# Side-chain edits in a nanobody against an archaeal ribonuclease P protein

A surface that mixes exposed hydrocarbon with charged and hydroxyl groups poses a double problem: a binder must cover the nonpolar atoms while replacing the hydrogen bonds that nearby polar groups made with water. The site studied here, on ribonuclease P protein component 1 from a Candidatus Bathyarchaeota archaeon, was of this kind, and the binder was a 112-residue nanobody. All structures and the effect of each edit were inferred from computational predictions, not measured.

Target sequence: MGKYNMTIPKRLFGNLLGKKIKVIDSRDPTLIGREGIITFETRNMFEIELDNGKRIFIPKKICIFELYYDAKTKIILDGSVLVNRFRRLKKVLRG

Starting nanobody: EVQLVESGGGLVQAGGSLRLSCVASGITVSTATLAWYRQPPGNERDWVATIYRSTIGYADSVKGRFTVSRDNAKNTLYLQMNSLEPEDTATYYCWDYDNNIWGQGTLVTVSS

This is the structural model for those sequences.
């Protein structure tokens, strides 16, 4: 358990497509260091496009991410808090 | 077209062993990121193990009991499962991280 309470910032309920993300830690060591642009997202996964143009699906639950939200903002996120965020996103898509 | 076909599931007593196979086509097993997932009855799919090049990762619940390997000549991924417990009862899937392609699954039932 980390010493920090990682709450979900409001801007993480928005669209993350096009943002850069890096896996900085994972229970699955094959994923550590993978980084790219988010191209698709499901309940449990991010799809990212790597520098070589290949795409890979990264499970949220077992990863710690560094998200480059904009030019000046990096956010460290426990992927377990990002699972099923579509339900919250659908709730705000009023109109 | 990428296709993954699992086999080797069955009924086994607690403490027993099984080896699952995942035959791949349309991808090269030696360079792909391939995983085993399992879905216990009434539950979501849960990560078991992943292999990518020379790196292998295992979920804590299976470390020391399960072993991932591959036969590059047969383009096949294996999961050797030893010291099976009733909690290992699930449908086991292989999954290609690169293409988001799942196999059809193979059922493993571990009885007391």
């Amino acid at each position: 358990m980390g010493k920090y309470n990682m709450t979900i910032p409001k801007r993480l309920f928005g669209n993350l497509l096009g943002k850069k993300i890096k896996v900085i830690d994972s229970r699955d060591p094959t994923l550590i260091g993978r980084e790219g642009i988010i191209t698709f997202e499901t309940r449990n996964m991010f799809e990212i496009e790597l520098d070589n143009g290949k795409r890979i699906f990264i499970p949220k639950k077992i990863c710690i991410f560094e998200l480059y939200y904009d030019a000046k903002t990096k956010i460290i996120l426990d992927g377990s808090v990002l699972v099923n965020r579509f339900r919250r996103l659908k709730k705000v898509l009023r109109g | 077209e990428v296709q993954l076909v699992e086999s080797g599931g069955g009924l086994v007593q607690a403490g027993g062993s099984l080896r699952l196979s995942c035959v791949a086509s349309g991808i090269t097993v030696s360079t792909a990121t391939l995983a085993w997932y399992r879905q216990p009855p009434g539950n979501e799919r849960d990560w078991v193990a992943t292999i990518y090049r020379s790196t292998i990762g295992y979920a804590d619940s299976v470390k020391g009991r399960f072993t991932v390997s591959r036969d590059n000549a047969k383009n096949t991924l294996y999961l050797q499962m030893n010291s099976l417990e009733p909690e290992d009862t699930a449908t086991y899937y292989c999954w290609d991280y690169d293409n988001n392609i799942w196999g059809q699954g193979t059922l493993v039932t571990v009885s007391s």

Numbering is sequential along each chain and follows no antibody scheme. At the start, all three binding loops met the target. CDR1 reached target Arg34, CDR2 lay against Asp28, Thr30 and Arg34, and CDR3 ran along the strand carrying Phe57. The binder's framework added Trp47, against target Arg27, Asp28 and Ile62.

## Trial 1. Asn100→Tyr

Binder Asn100, in CDR3, rested against target Phe57. Its replacement with tyrosine was predicted to destabilize the complex, so the starting design remained the running best. The variant could not be placed reliably, leaving the cause uncertain, though the larger ring may have lacked room.

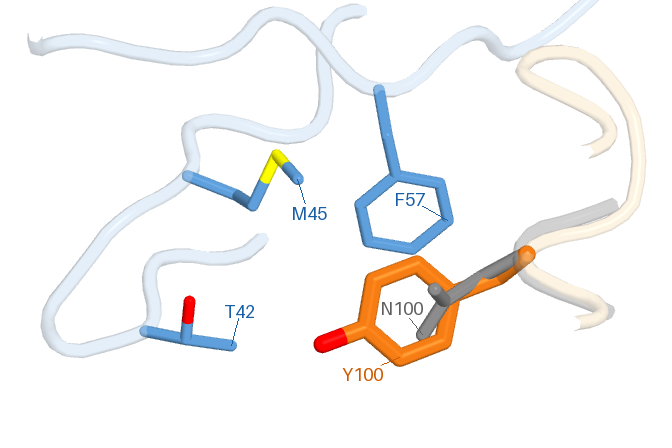
Asn100→Tyr, with the old side chain in gray, the new one in orange, and target Thr42, Met45 and Phe57 in blue. The close-ups each come from a single predicted structure, whose polar contacts are dashed; the text goes by what most predictions agree on, which may be fewer bonds.

## Trial 2. Tyr97→Ser

Binder Tyr97, in CDR3, hydrogen-bonded to target Asp28, contacted Leu31, Ile56 and Pro59, and paired its backbone with that of Phe57. Serine rendered the binder far less sticky in the prediction and was dropped. No dependable arrangement emerged, but serine was probably too small and polar to cover this hydrophobic patch.

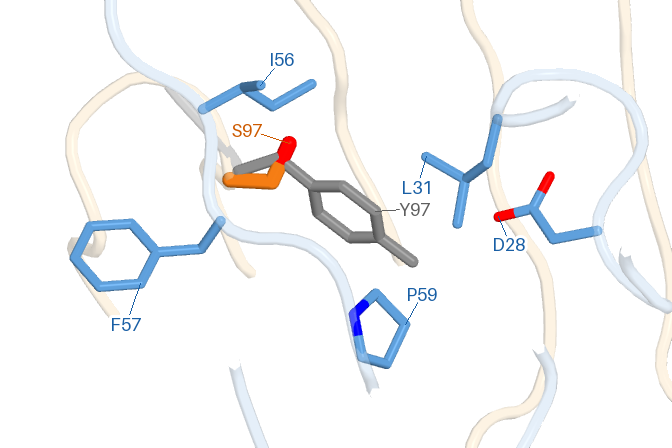
Tyr97→Ser laid onto the earlier design's pose, with target Asp28, Leu31, Ile56, Phe57 and Pro59.

## Trial 3. Ile56→Gly

The binder's own Ile56, in CDR2, only grazed target Pro29. After its change to glycine, predicted binding deteriorated sharply, and isoleucine stayed. The variant had no well-defined placement. So marginal a contact could hardly explain the loss; glycine may instead have made the loop too flexible.

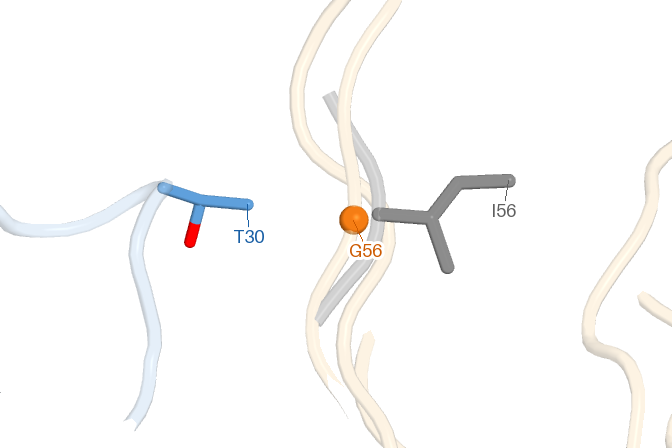
Binder Ile56→Gly laid onto the earlier design's pose, with target Thr30.

## Trial 4. Thr55→Trp

Binder Thr55, in CDR2, lay against target Thr30. Introducing tryptophan gave much looser predicted binding, and the edit was discarded. The complex was too uncertain to assign new contacts, although the bulky indole plausibly did not fit where a compact threonine had.

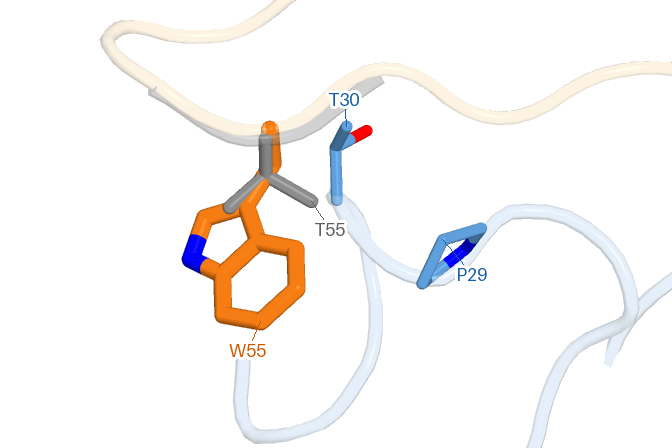
Thr55→Trp laid onto the earlier design's pose, with target Pro29 and Thr30.

## Trial 5. Thr33→Gln

Binder Thr33, in CDR1, hydrogen-bonded to target Arg34. The sequence containing Thr33→Gln was predicted to bind far more tightly and became the running best.

Gln33 kept the bond to target Arg34 and added bonds to the side chain and backbone of Thr30. Elsewhere, binder Asp98 came against target Lys54, while binder Tyr97 lost contact with target Ile56. Glutamine's longer reach and its amide, which both donates and accepts hydrogen bonds, probably let it bridge the two polar target residues.

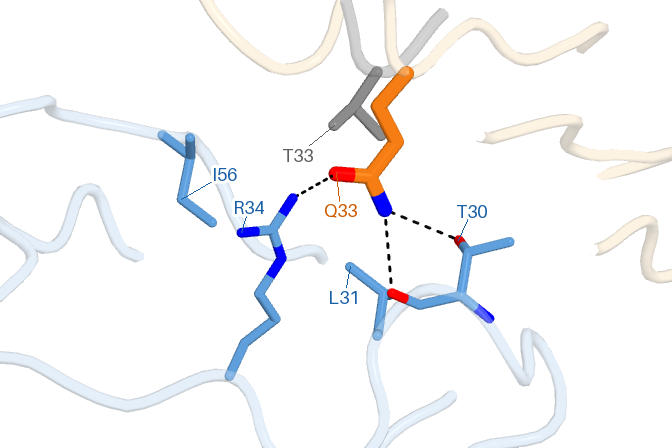
Thr33→Gln with target Thr30, Leu31, Arg34 and Ile56.

## Trial 6. Gly57→Ile

Binder Gly57, in CDR2, made glancing contact with target Pro29. Isoleucine there strongly destabilized the modelled complex relative to the Gln33 design and was not kept. No trustworthy pose resulted. A branched side chain may have crowded Pro29 or strained a backbone shape suited to glycine.

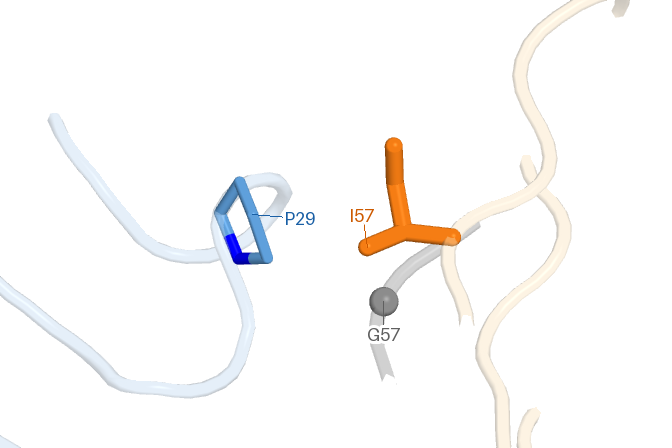
Gly57→Ile with target Pro29.

## Trial 7. Gly57→Ser

The same glycine, at the edge of target Pro29, was changed to serine. This rendered the binder far less sticky in the prediction, and glycine was retained. The placement was again unresolved. Because serine is small and polar, the result suggested that the difficulty lay in having a side chain at all.

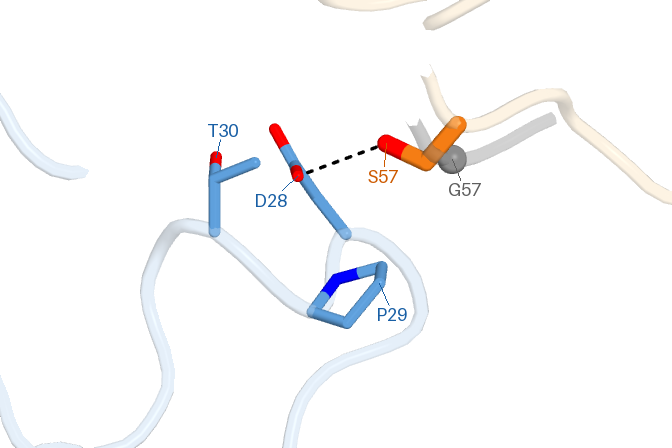
Gly57→Ser with target Asp28, Pro29 and Thr30.

## Trial 8. Gly57→Tyr

Tyrosine next replaced binder Gly57 beside target Pro29. Computed binding deteriorated greatly, leaving the running best unchanged.

Tyr57 did lie against target Pro29 and Thr30. However, binder Gln33 lost its bond to the Thr30 backbone, and binder Tyr52 and Thr55 lost their packing against target Arg34 and Thr30, respectively. The ring apparently made its own contacts by displacing those of its neighbours.

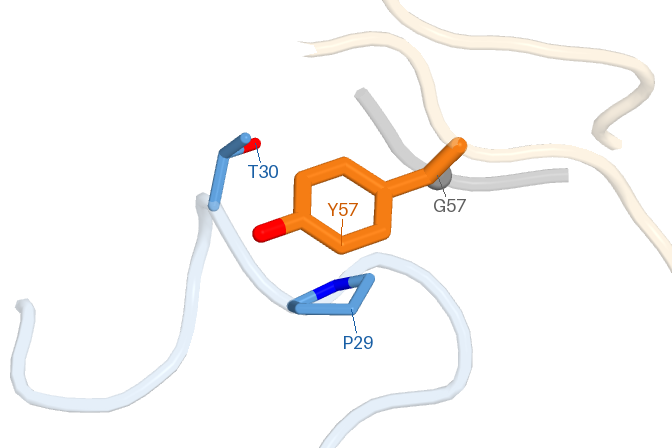
Gly57→Tyr with target Pro29 and Thr30.

## Trial 9. Thr55→Leu

In the running best, binder Thr55 touched target Pro29 and Thr30. Introducing leucine led to much looser predicted binding, so threonine stayed. Leu55 retained only the Thr30 contact, and a new salt bridge between binder Glu44 and target Lys61 did not compensate. As with tryptophan, a larger, more hydrophobic residue seemed to fit poorly.

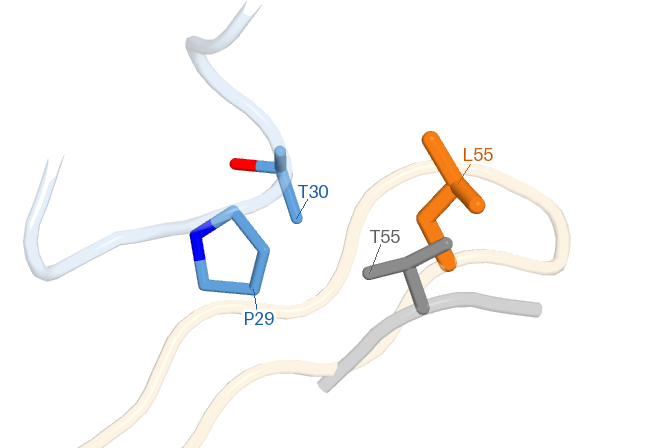
Thr55→Leu with target Pro29 and Thr30.

## Trial 10. Asp98→Tyr

Binder Asp98, in CDR3, lay against target Lys54 and formed a salt bridge with it. The sequence containing Asp98→Tyr was predicted to bind more tightly, and Tyr98 joined Gln33 in the running best.

Tyr98 contacted target Lys54 and Ile56 and hydrogen-bonded to Arg34, while binder Tyr97 regained target Ile56. A ring that covered hydrocarbon and ended in a hydroxyl was probably worth more than the salt bridge, an interaction that water often weakens.

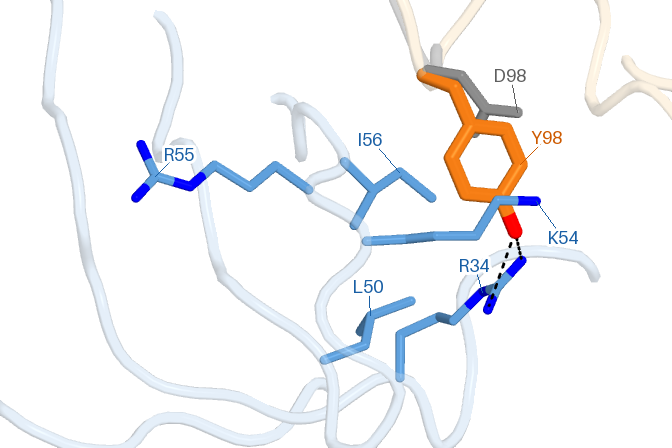
Asp98→Tyr with target Arg34, Leu50, Lys54, Arg55 and Ile56.

## Trial 11. Tyr97→Ile

Isoleucine replaced binder Tyr97, which covered target Leu31, Ile56 and Pro59 and bonded to Asp28 and the Phe57 backbone. The edit was predicted to destabilize the complex severely and was rejected. No reliable contacts could be read. Hydrophobicity alone seemed insufficient: isoleucine is short and branches next to the backbone, which may have kept it from settling into the patch.

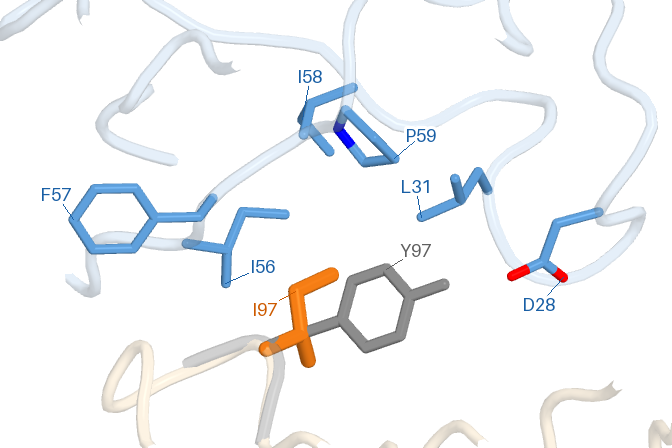
Tyr97→Ile with target Asp28, Leu31, Ile56, Phe57, Ile58 and Pro59.

## Trial 12. Tyr98→Leu

Binder Tyr98 bonded to target Arg34 and covered Lys54 and Ile56. Leucine rendered the modelled binder less sticky, and tyrosine was kept. Leu98 reached only Lys54; binder Tyr52 also lost a hydrogen bond to target Arg34, and binder Tyr97 lost target Ile56. Leucine presumably lacked both the span and the polar tip to link these residues.

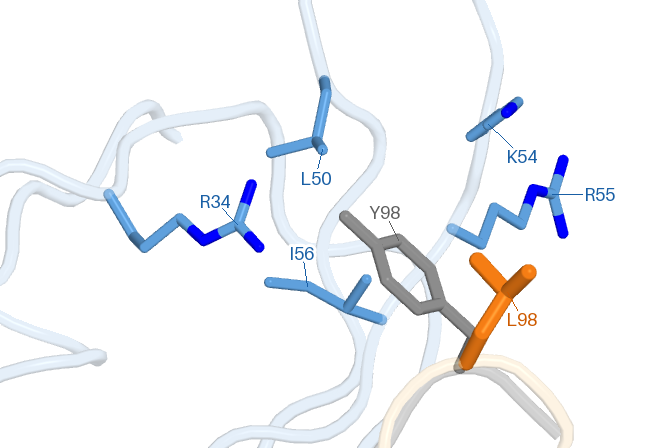
Tyr98→Leu with target Arg34, Leu50, Lys54, Arg55 and Ile56.

## Trial 13. Thr50→Asn

Binder Thr50, in CDR2, hydrogen-bonded to target Asp28 and sat against both Asp28 and Thr30. After Thr50→Asn, predicted binding deteriorated steeply, and the edit was set aside. The bound geometry was uncertain. Asparagine can also donate hydrogen bonds, but its longer, flat amide probably could not stand in for threonine's hydroxyl and methyl groups.

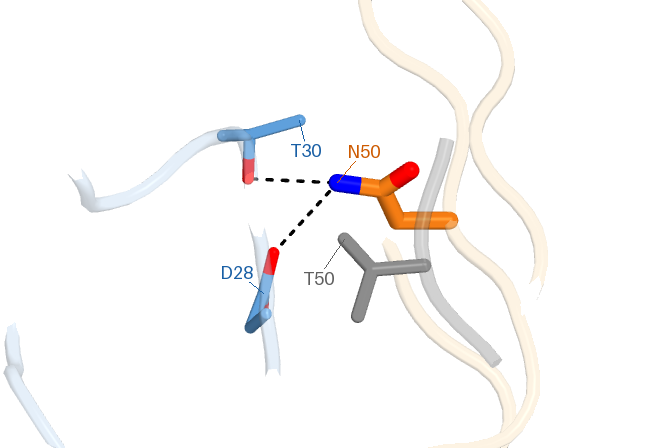
Thr50→Asn with target Asp28 and Thr30.

## Trial 14. Tyr97→Met

Binder Tyr97 still bonded to target Asp28 and the Phe57 backbone while covering Leu31, Ile56 and Pro59. Introducing methionine gave tighter predicted binding, and Met97 was carried forward with Gln33 and Tyr98.

Met97 kept the backbone bond and the contacts with target Leu31 and Ile56, but gave up Asp28 and Pro59. The tyrosine hydroxyl was thus dispensable, although the contacts alone did not explain the gain. A long, unbranched chain may have adapted to the patch better than a rigid ring, while reaching further than serine or isoleucine.

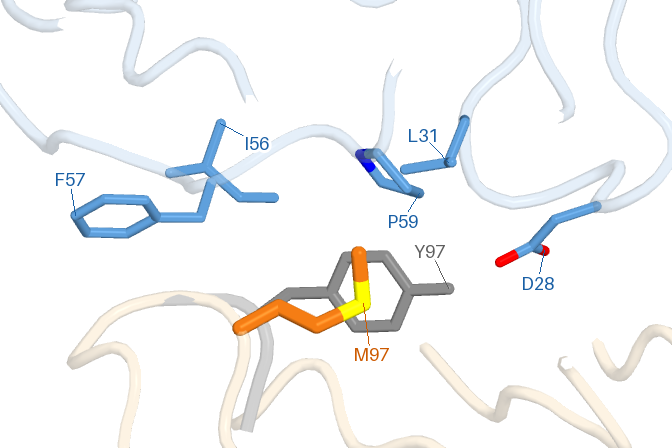
Tyr97→Met with target Asp28, Leu31, Ile56, Phe57 and Pro59.

## Trial 15. Ile56→Leu

Binder Ile56, which brushed target Pro29, was exchanged for leucine. The resulting sequence was predicted to bind about as tightly, and the running best kept isoleucine. Leu56 made the same faint contact. Taken with the glycine result, this suggested that hydrophobic bulk here supported the loop, with its exact shape mattering little.

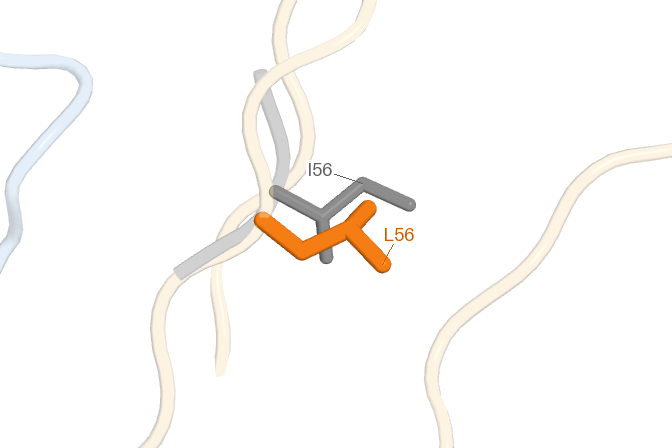
Binder Ile56→Leu, with no target residue close enough to be drawn.

## Trial 16. Gln33→Asp

Binder Gln33 hydrogen-bonded to target Arg34 and to the side chain and backbone of Thr30. Aspartate greatly destabilized the computed complex and was not adopted. The variant found no convincing position. Although its charge might have suited Arg34, aspartate is shorter and its side chain cannot donate hydrogen bonds, so it probably could not bridge to Thr30.

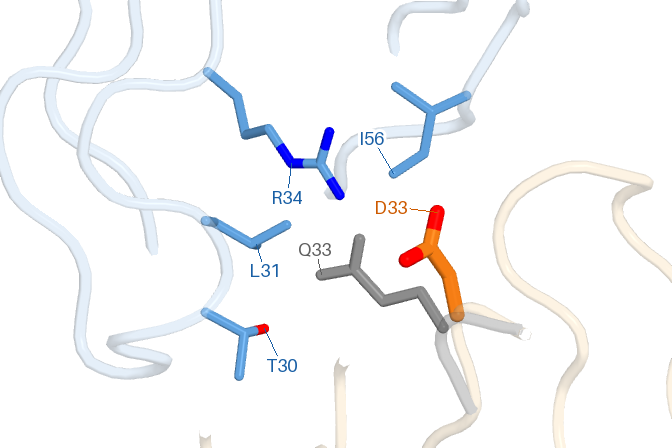
Gln33→Asp laid onto the earlier design's pose, with target Thr30, Leu31, Arg34 and Ile56.

## Trial 17. Tyr98→Asp

Binder Tyr98, in contact with target Arg34, Lys54 and Ile56, was returned to aspartate, now beside Met97. Predicted binding deteriorated by a wide margin, and tyrosine remained.

Asp98 only skimmed target Arg55, Ile56 and Phe57, without its earlier salt bridge. Binder Gln33 lost its bond to the target Thr30 backbone, and binder Met97 lost target Ile56, suggesting that the tyrosine also steadied the surrounding contacts.

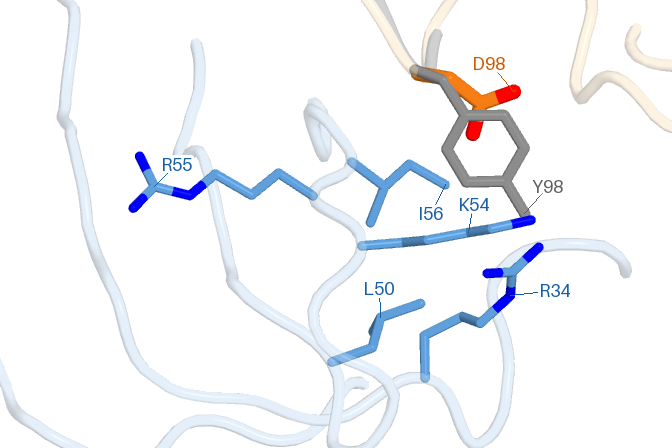
Tyr98→Asp with target Arg34, Leu50, Lys54, Arg55 and Ile56.

## Trial 18. Asn99→Asp

Binder Asn99, in CDR3, had no consistent contact with the target. Introducing aspartate left predicted binding about steady, and asparagine was retained. Asp99 likewise found no lasting partner, which probably explained why the added charge mattered little.

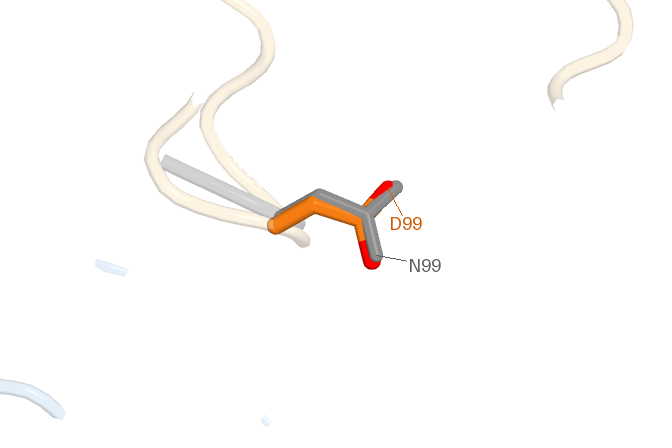
Asn99→Asp, with no target residue close enough to be drawn.

## The final design and the preferences of the site

The overall best design carried Thr33→Gln/Tyr97→Met/Asp98→Tyr. Its predicted binding was far better than that of the starting nanobody, although confidence in the modelled interface was only moderate.

Final nanobody: EVQLVESGGGLVQAGGSLRLSCVASGITVSTAQLAWYRQPPGNERDWVATIYRSTIGYADSVKGRFTVSRDNAKNTLYLQMNSLEPEDTATYYCWDMYNNIWGQGTLVTVSS

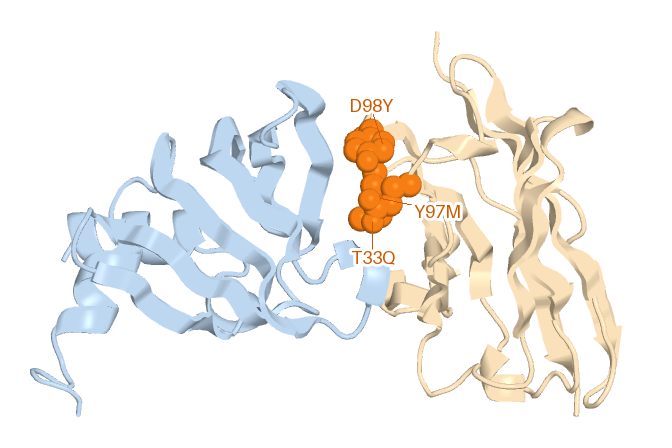
The whole final complex, with the target in pale blue, the binder in pale orange and the side chains that differ from the start as orange spheres.

On the polar part of the site, the predictions favored hydrogen-bonding groups of suitable reach: glutamine at binder position 33 to bridge target Thr30 and Arg34, and threonine at 50 to meet target Asp28. On the hydrophobic part, they favored a long, flexible methionine at 97 against target Leu31 and Ile56, its backbone paired with Phe57. Tyrosine at 98 joined the two parts by covering target Lys54 and Ile56 while bonding to Arg34. Binder Trp47, Tyr52 and Trp95 supplied further aromatic contacts but were never varied.

Near target Pro29 and Thr30, the predictions favored a compact CDR2, with threonine at 55, isoleucine or leucine at 56, and glycine at 57. They disfavored added bulk at 55, glycine at 56 and every side chain tried at 57. Also disfavored were asparagine at 50, serine or isoleucine at 97, leucine at 98 and tyrosine at 100. Despite the target's nearby arginine and lysine, aspartate fared poorly at both 33 and 98, where the predictions preferred longer, neutral side chains with polar tips.